Client: My target is the peptidylprolyl isomerase from Emiliania huxleyi: MGKKQPEADPPVRVETTTEGDGKTYPSHGDALTVHYTGRLAKSDEVFDNSRERAPFSFTLGAGTVIRGWELGVASMSLGQRATLSISAEAAYGRKGCDQRGNASGTGFIPPNAALIFDVELLDI

The starting design is this minibinder: MEKIEVLEEKSFEYNGYYYFEALLKITYDDGSYMYRQLSIKLDKDTGKIIDIFFPLVMLKDKNDQ

Co-folded model of the target and the binder:
């Protein structure tokens, strides 16, 4: 039997940078509005930034965002800003995110990329 | 043939531009589907489309099993 691998990173680690209200938390089915900046953990290269566009909204529990967001943002309270450190498995895994015809103007996430998101929960 | 459903849509103004956003469910003939969020940035004065993008946090193909 081979030696046990070092303990794998959790699917997401949430490190608060600005405290939220500590009482208003998202529920399944809530429409959440955030600002985010996403970067590759290894290179620190930014692949997407909502602050250069507009706030982003999604429905929690709908399965329309990566799993690391489903888990991480659900733990945040209204007004909280946090760094979400997301394992590749809870992001895009071995496939990465390869838009049809190569990377578009929205960036490219390579295979097995752990991601770091700066997320601010603006509205629930 | 594919089927496209607009599940949600909204319009708003941000930083001097208008935005139209739509959550789409795309269903294929075999019953598989995916979600995408379309975002369209428009000029306030002319209504012309300046940019079209899909946030790279959301694109998860539900058929990737």
């Amino acid at each position: 039997m081979g030696k046990k691998q070092p303990e794998a990173d959790p699917p997401v680690r949430v490190e608060t940078t600005t405290e939220g209200d500590g009482k208003t938390y998202p529920s399944h089915g809530d429409a959440l509005t955030v600002h985010y900046t996403g970067r590759l953990a290894k290179s620190d290269e930014v692949f997407d930034n909502s602050r250069e566009r507009a706030p982003f909204s999604f429905t929690l529990g709908a399965g329309t965002v990566i799993r690391g967001w489903e888990l991480g943002v659900a733990s945040m309270s209204l007004g909280q800003r946090a760094t979400l450190s997301i394992s590749a498995e809870a992001a895009y895994g071995r496939k990465g995110c390869d838009q049809r015809g190569n990377a578009s103007g929205t960036g490219f996430i390579p295979p097995n990329a752990a991601l770091i998101f700066d997320v601010e929960l603006l509205d629930i | 043939m594919e089927k496209i459903e607009v599940l949600e849509e909204k319009s708003f103004e941000y930083n001097g531009y208008y935005y139209f956003e739509a959550l789409l469910k795309i269903t294929y003939d075999d019953g598989s589907y995916m979600y995408r969020q379309l975002s369209i940035k428009l000029d306030k004065d002319t209504g012309k489309i300046i940019d079209i993008f899909f946030p790279l946090v959301m694109l998860k193909d539900k058929n990737d099993q």

Consultant: Every structure and binding effect we discuss is computed rather than measured.

Client: Can I order Y35N with V57N without worrying about losing binding?

Consultant: No, predicted binding drops, so the starting design stays. The binder's Y35, on strand 3, rests against target T64, while its loop residue V57 nestles among target Y36, F56 and W69. The variant has no reliable pose, but a polar asparagine probably suits that aromatic pocket poorly.

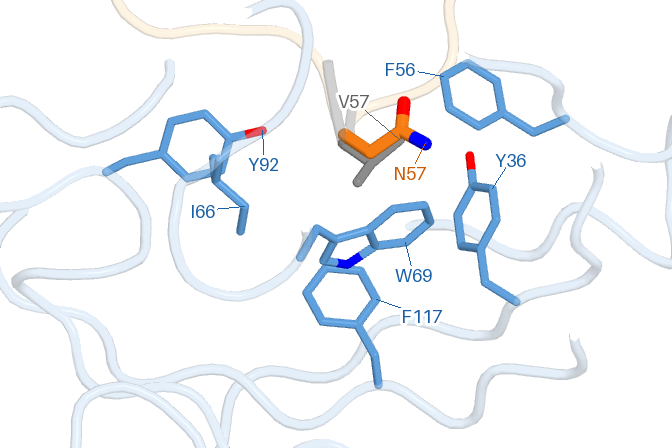
V57N near target Y36, F56, I66 and W69, with the old side chain gray, the new one orange and target residues blue. Each close-up shows one of several predicted models, with close polar atoms joined by dashes; the text goes by what most predictions agree on, which may be fewer bonds.

Client: Would the Y14Q and M58I variant outcompete the starting design?

Consultant: No, it would plausibly lose. Binder Y14, on strand 1, hydrogen-bonds to target H35 and lies against A54 and P55. In the binder's loop, M58 touches target F56 and T64. The new contacts are uncertain, but glutamine lacks the flat ring, and branched isoleucine may fit less easily than flexible methionine.

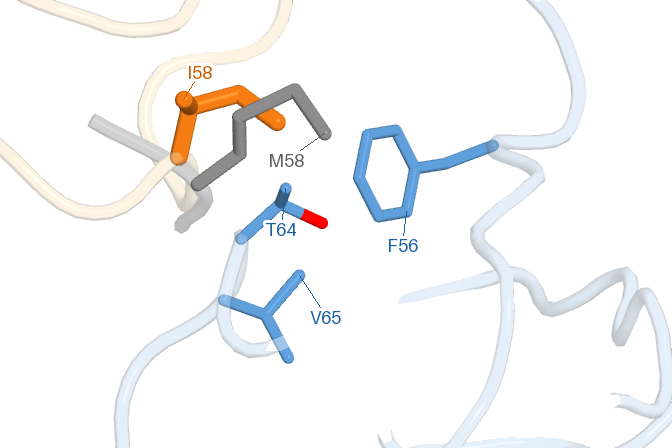
M58I beside target F56, T64 and V65.

Client: Would K10A with Y14R hurt the binder's grip?

Consultant: Yes, it is expected to weaken binding. Alanine cannot make the side-chain hydrogen bond from binder K10, on strand 1, to target S57, and arginine replaces the ring lying on target A54 and P55. Either could matter, and no dependable pose emerges to tell us which.

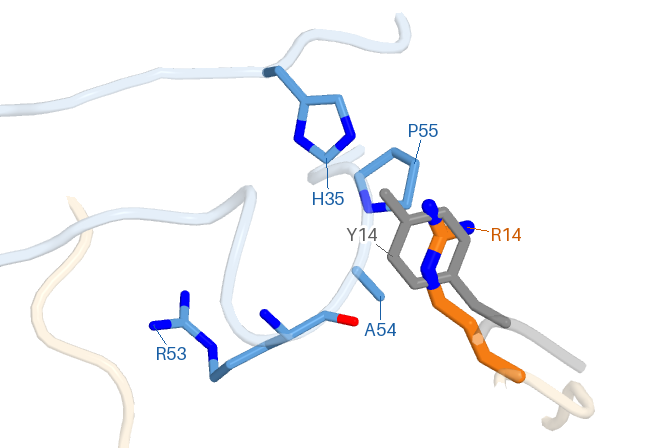
Y14R near target H35, R53, A54 and P55.

Client: Following F53N and L56W, how does the binder compare with the starting design?

Consultant: It is predicted to bind comparably, so neither mutation is kept. At binder position 53, on strand 4, asparagine touches target R53 as phenylalanine did. In the loop, W56 keeps leucine's contacts with target F47, D48, G107 and I109 and its backbone hydrogen bond to D48, trading T106 for C97 and F108. There seems to be room for a large ring here.

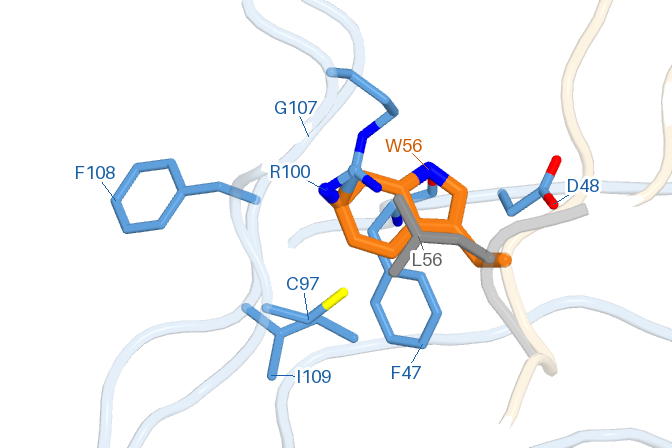
L56W among target F47, D48, C97, F108 and I109.

Client: Can I order R36W with P55M and expect to keep binding?

Consultant: No, binding likely falls. Binder R36, on strand 3, only grazes target Q99, while the binder's loop residue P55 sits against target F56. The variant cannot be placed with confidence. Losing proline may loosen the loop, though the bulky tryptophan could also be responsible.

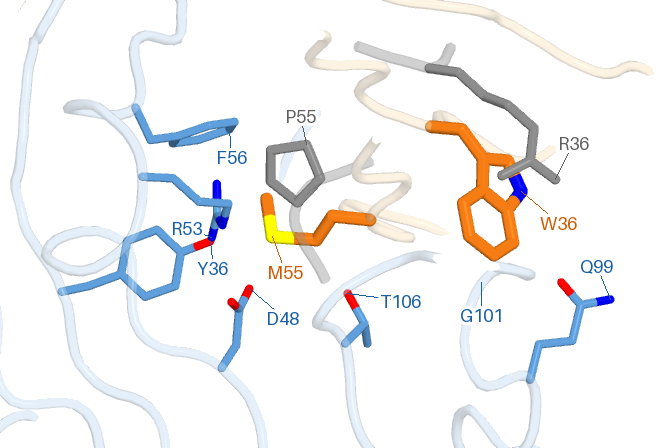
P55M and R36W with target Y36, D48, F56 and Q99.

Client: Would the L59P and D64L variant outcompete the starting design?

Consultant: Plausibly not; they look evenly matched, and we keep the original. Both mutations are in the binder's loop. L59 only brushes target T64 and Y92, whereas proline settles against T64 and V65. Binder D64 loses its salt bridge to target K95, which leucine scarcely reaches. A gain may offset a loss, or neither may matter much.

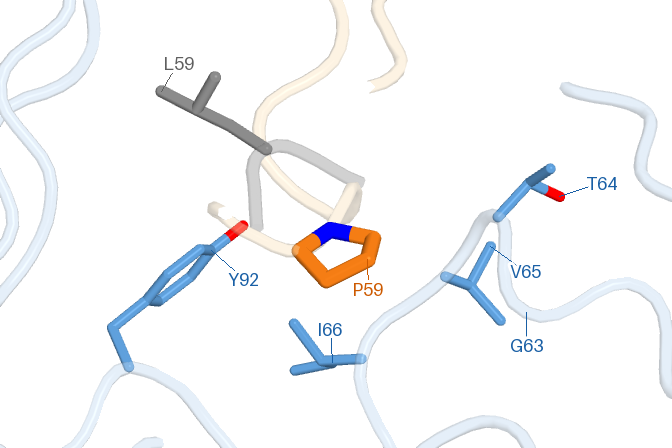
L59P near target T64, V65 and Y92, with the old binder laid onto the new pose.

Client: Would Y35N with F53Q loosen the binder's hold?

Consultant: Yes, the prediction is weaker binding, with no trustworthy pose. The binder gives up rings that lie against target T64 and R53. Since an amide at binder position 53 is tolerated alongside L56W, and both variants with Y35N lose, I suspect Y35N, though it is never tested alone.

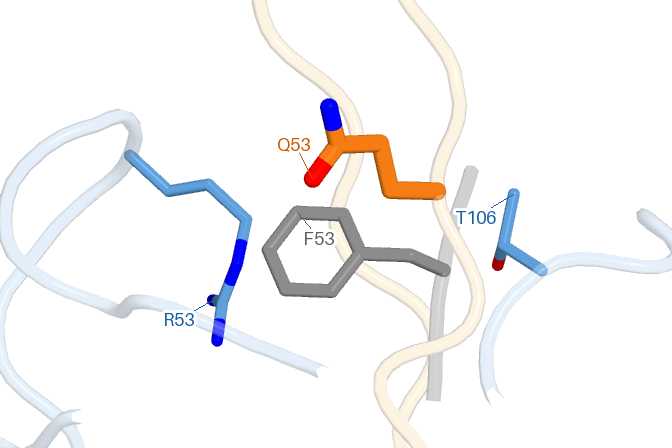
F53Q beside target R53 and T106.

Client: With Y19N and F53I, how does the binder compare with the starting design?

Consultant: It is predicted to bind worse. Binder Y19, on strand 2, hydrogen-bonds to the backbone of target R53 and touches A54, and asparagine is probably too short to do both. Isoleucine also removes the binder's ring against target R53. The pose is too uncertain to separate those effects.

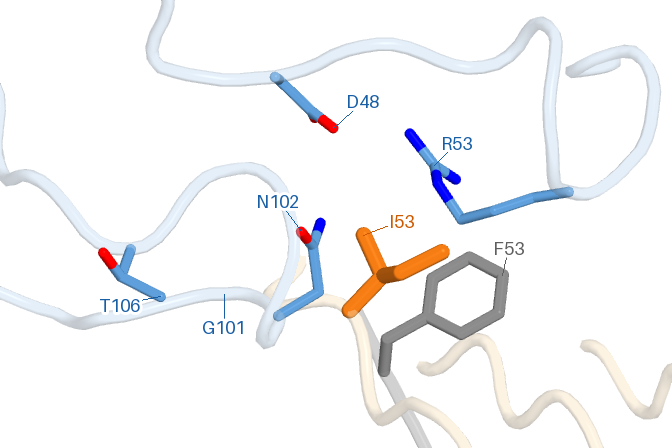
F53I near target D48, R53 and T106.

Client: Can I safely order Y14I with L56E?

Consultant: No, predicted binding drops sharply, and no convincing pose remains. Isoleucine cannot make the hydrogen bond from binder Y14 to target H35. Glutamate replaces a leucine lying against target F47, I109 and the acidic D48, so it may suffer both burial and charge repulsion.

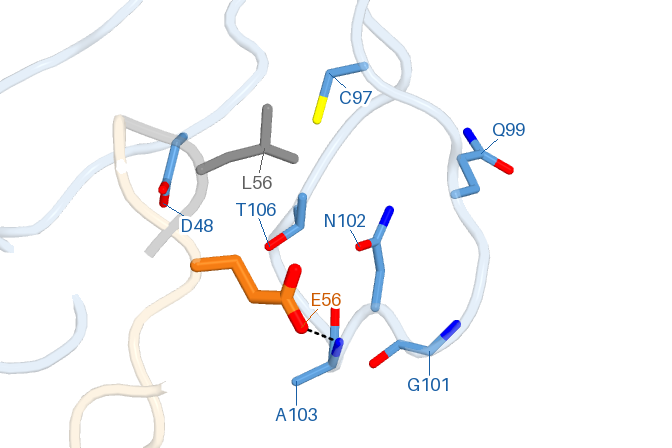
L56E near target D48, C97, Q99 and T106.

Client: Would the F53Y and V57P variant outcompete the starting design?

Consultant: Yes, plausibly it would, and it becomes the best design so far. Binder Y53 still rests on target R53. Like valine, binder P57 sits among target Y36, F56 and W69 and keeps the backbone hydrogen bond with I66. Binder Y19 gains contact with target R53, and binder D61 forms a salt bridge with target K95. This enzyme family recognizes proline, which may suit the pocket while stiffening the loop, but the two mutations share the credit.

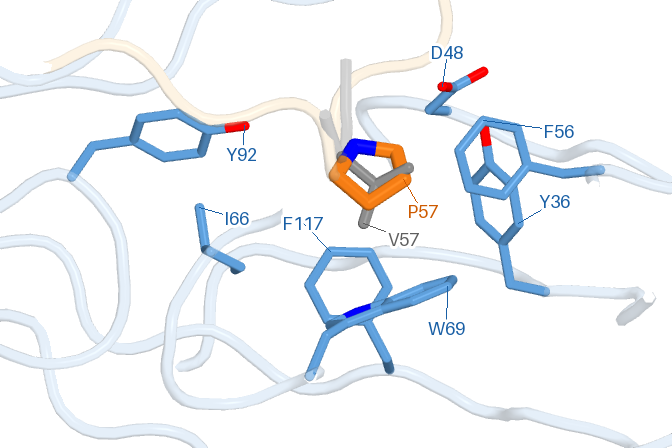
V57P among target Y36, F56, I66 and W69.

Client: Building on that design, would Y53D with L59V hurt the grip?

Consultant: Yes, modelled binding weakens. Binder D53 still touches target R53, and V59 keeps what L59 now has: a backbone hydrogen bond with target T64 and contact with T64 and V65. The contacts don't explain the loss, although aspartate might be unwelcome near target D48.

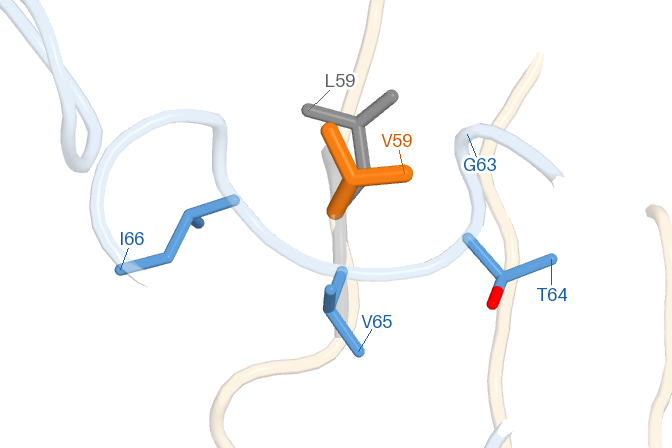
L59V beside target G63, T64, V65 and I66.

Client: Following P55M and M58L, how does the binder compare with the best design so far?

Consultant: It is predicted to bind far worse. Binder M55 reaches target Y36 as well as F56. However, binder L58 shifts from target F56 toward V65 and I66, and loses the backbone hydrogen bond that M58 now makes to Y92. Binder L56 also loses its backbone bond to target D48, and P57 leaves target Y36. The loop appears to be pulled off its anchors.

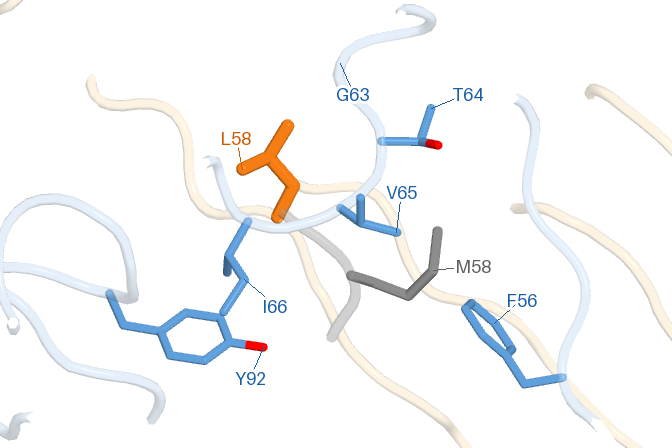
M58L near target F56, T64, V65, I66 and Y92.

Client: Can I order Q37Y with L56F without risking binding?

Consultant: No, binding likely declines. On strand 3, binder Y37 keeps glutamine's contact with target F56 and adds a hydrogen bond to T64. The new phenylalanine reaches target C97, Q99 and G107, but lacks the backbone bond L56 now makes to target Y92, and binder M58 leaves target T64. Those losses may outweigh the gains. Size at position 56 is an incomplete explanation, since tryptophan is tolerated in an earlier variant.

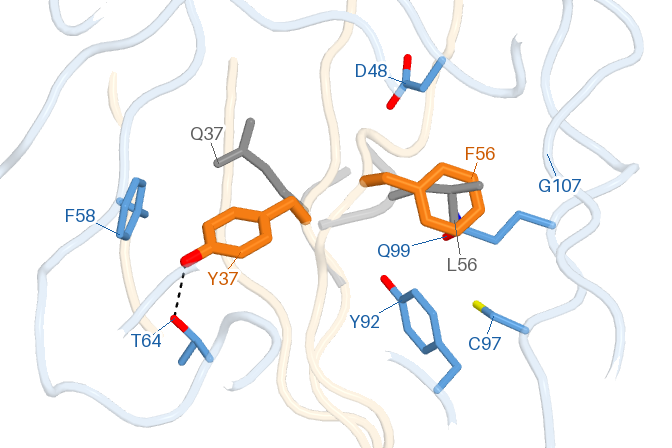
L56F and Q37Y with target D48, T64, Y92, C97 and Q99.

Client: Would the P55E and D61S variant outcompete the best design so far?

Consultant: No, it would plausibly lose. Binder E55 stays against target F56 and gains a hydrogen bond to Y36 and a salt bridge with R53, but sits close to the like-charged D48. Further along the binder's loop, S61 loses the salt bridge to target K95 and finds no lasting partner. Repulsion, a looser loop and the lost bridge could each contribute.

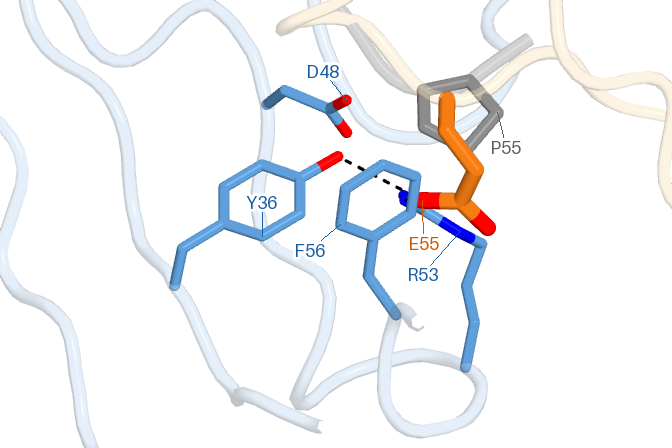
P55E among target Y36, D48, R53 and F56.

Client: Would Y14F with L56K hurt the binder's grip?

Consultant: Yes, binding is expected to weaken. Without the hydroxyl, binder F14 stays on target A54 and P55 but loses the hydrogen bond to H35 and contact with R53. Binder K56 keeps its backbone bonds to target D48 and Y92 and adds a bond to the G107 backbone, yet forms no salt bridge with D48. The missing hydroxyl or a charge beside nonpolar target F47 and I109 could be the cost.

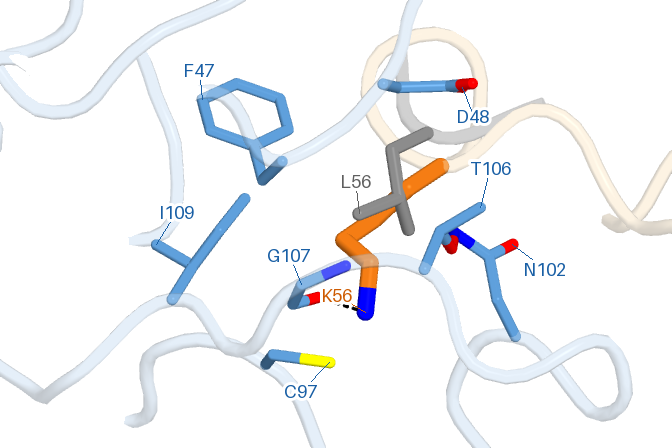
L56K near target F47, D48, C97, G107 and I109.

Client: Following L56G and L59A, how does the binder compare with the best design so far?

Consultant: It is predicted to bind far better, and both mutations are kept. Binder G56 gives up leucine's side-chain contacts, and its backbone now bonds to target Y36 and D48 instead of Y92 and D48. A59 retains the backbone bond with target T64 and contact with T64 and V65. Binder P57 moves off target Y36 and F56 onto I66, while binder M34 meets target Q99 and R36 bonds to the R100 backbone. Smaller side chains may let the loop seat more closely, though neither mutation is isolated.

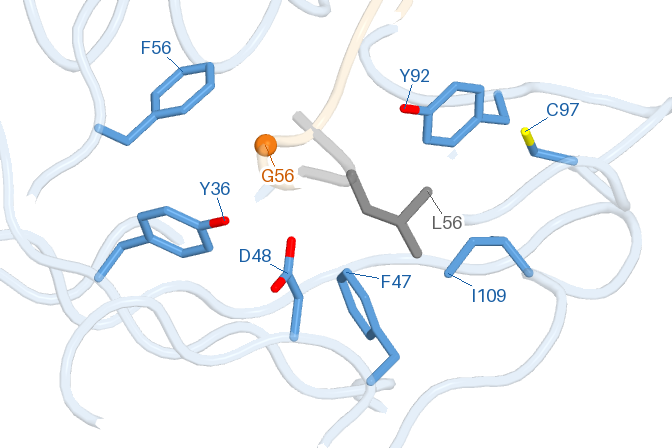
L56G among target Y36, F47, D48, Y92 and I109.

Client: Which design comes out best overall?

Consultant: That one, carrying F53Y, L56G, V57P and L59A. It has a confidently modelled interface and far better predicted binding than the start: MEKIEVLEEKSFEYNGYYYFEALLKITYDDGSYMYRQLSIKLDKDTGKIIDIYFPGPMAKDKNDQ

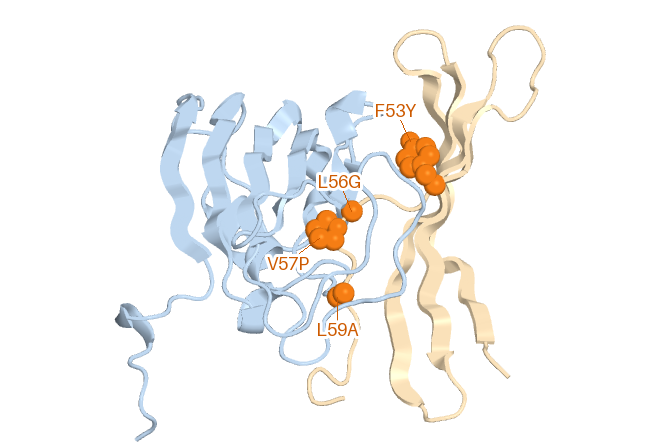
The final complex, with the target pale blue, the binder pale orange and side chains that differ from the start as orange spheres.

Client: What does this target want from a binder?

Consultant: The predictions favor a loop at binder positions 55 to 59 held by backbone hydrogen bonds to target Y36, D48, T64, I66 and Y92. They favor proline at 55 against target F56, glycine at 56, proline at 57 against I66, W69 and F117, methionine at 58 against F56 and T64, and a small residue at 59.

On the binder's strands, they favor tyrosines: Y14 for its ring and its hydrogen bond to target H35, Y19 against A54, Y35 against T64 and, less strictly, Y53 against R53. Binder K10 adds a hydrogen bond to target S57.

They disfavor acids near target D48, a charge at binder position 56, asparagine at 57, and replacing binder Y14, P55 or M58. Because every variant pairs two mutations, these preferences are inferences, but added side-chain contacts do not appear to repay the loss of the loop's backbone hydrogen bonds.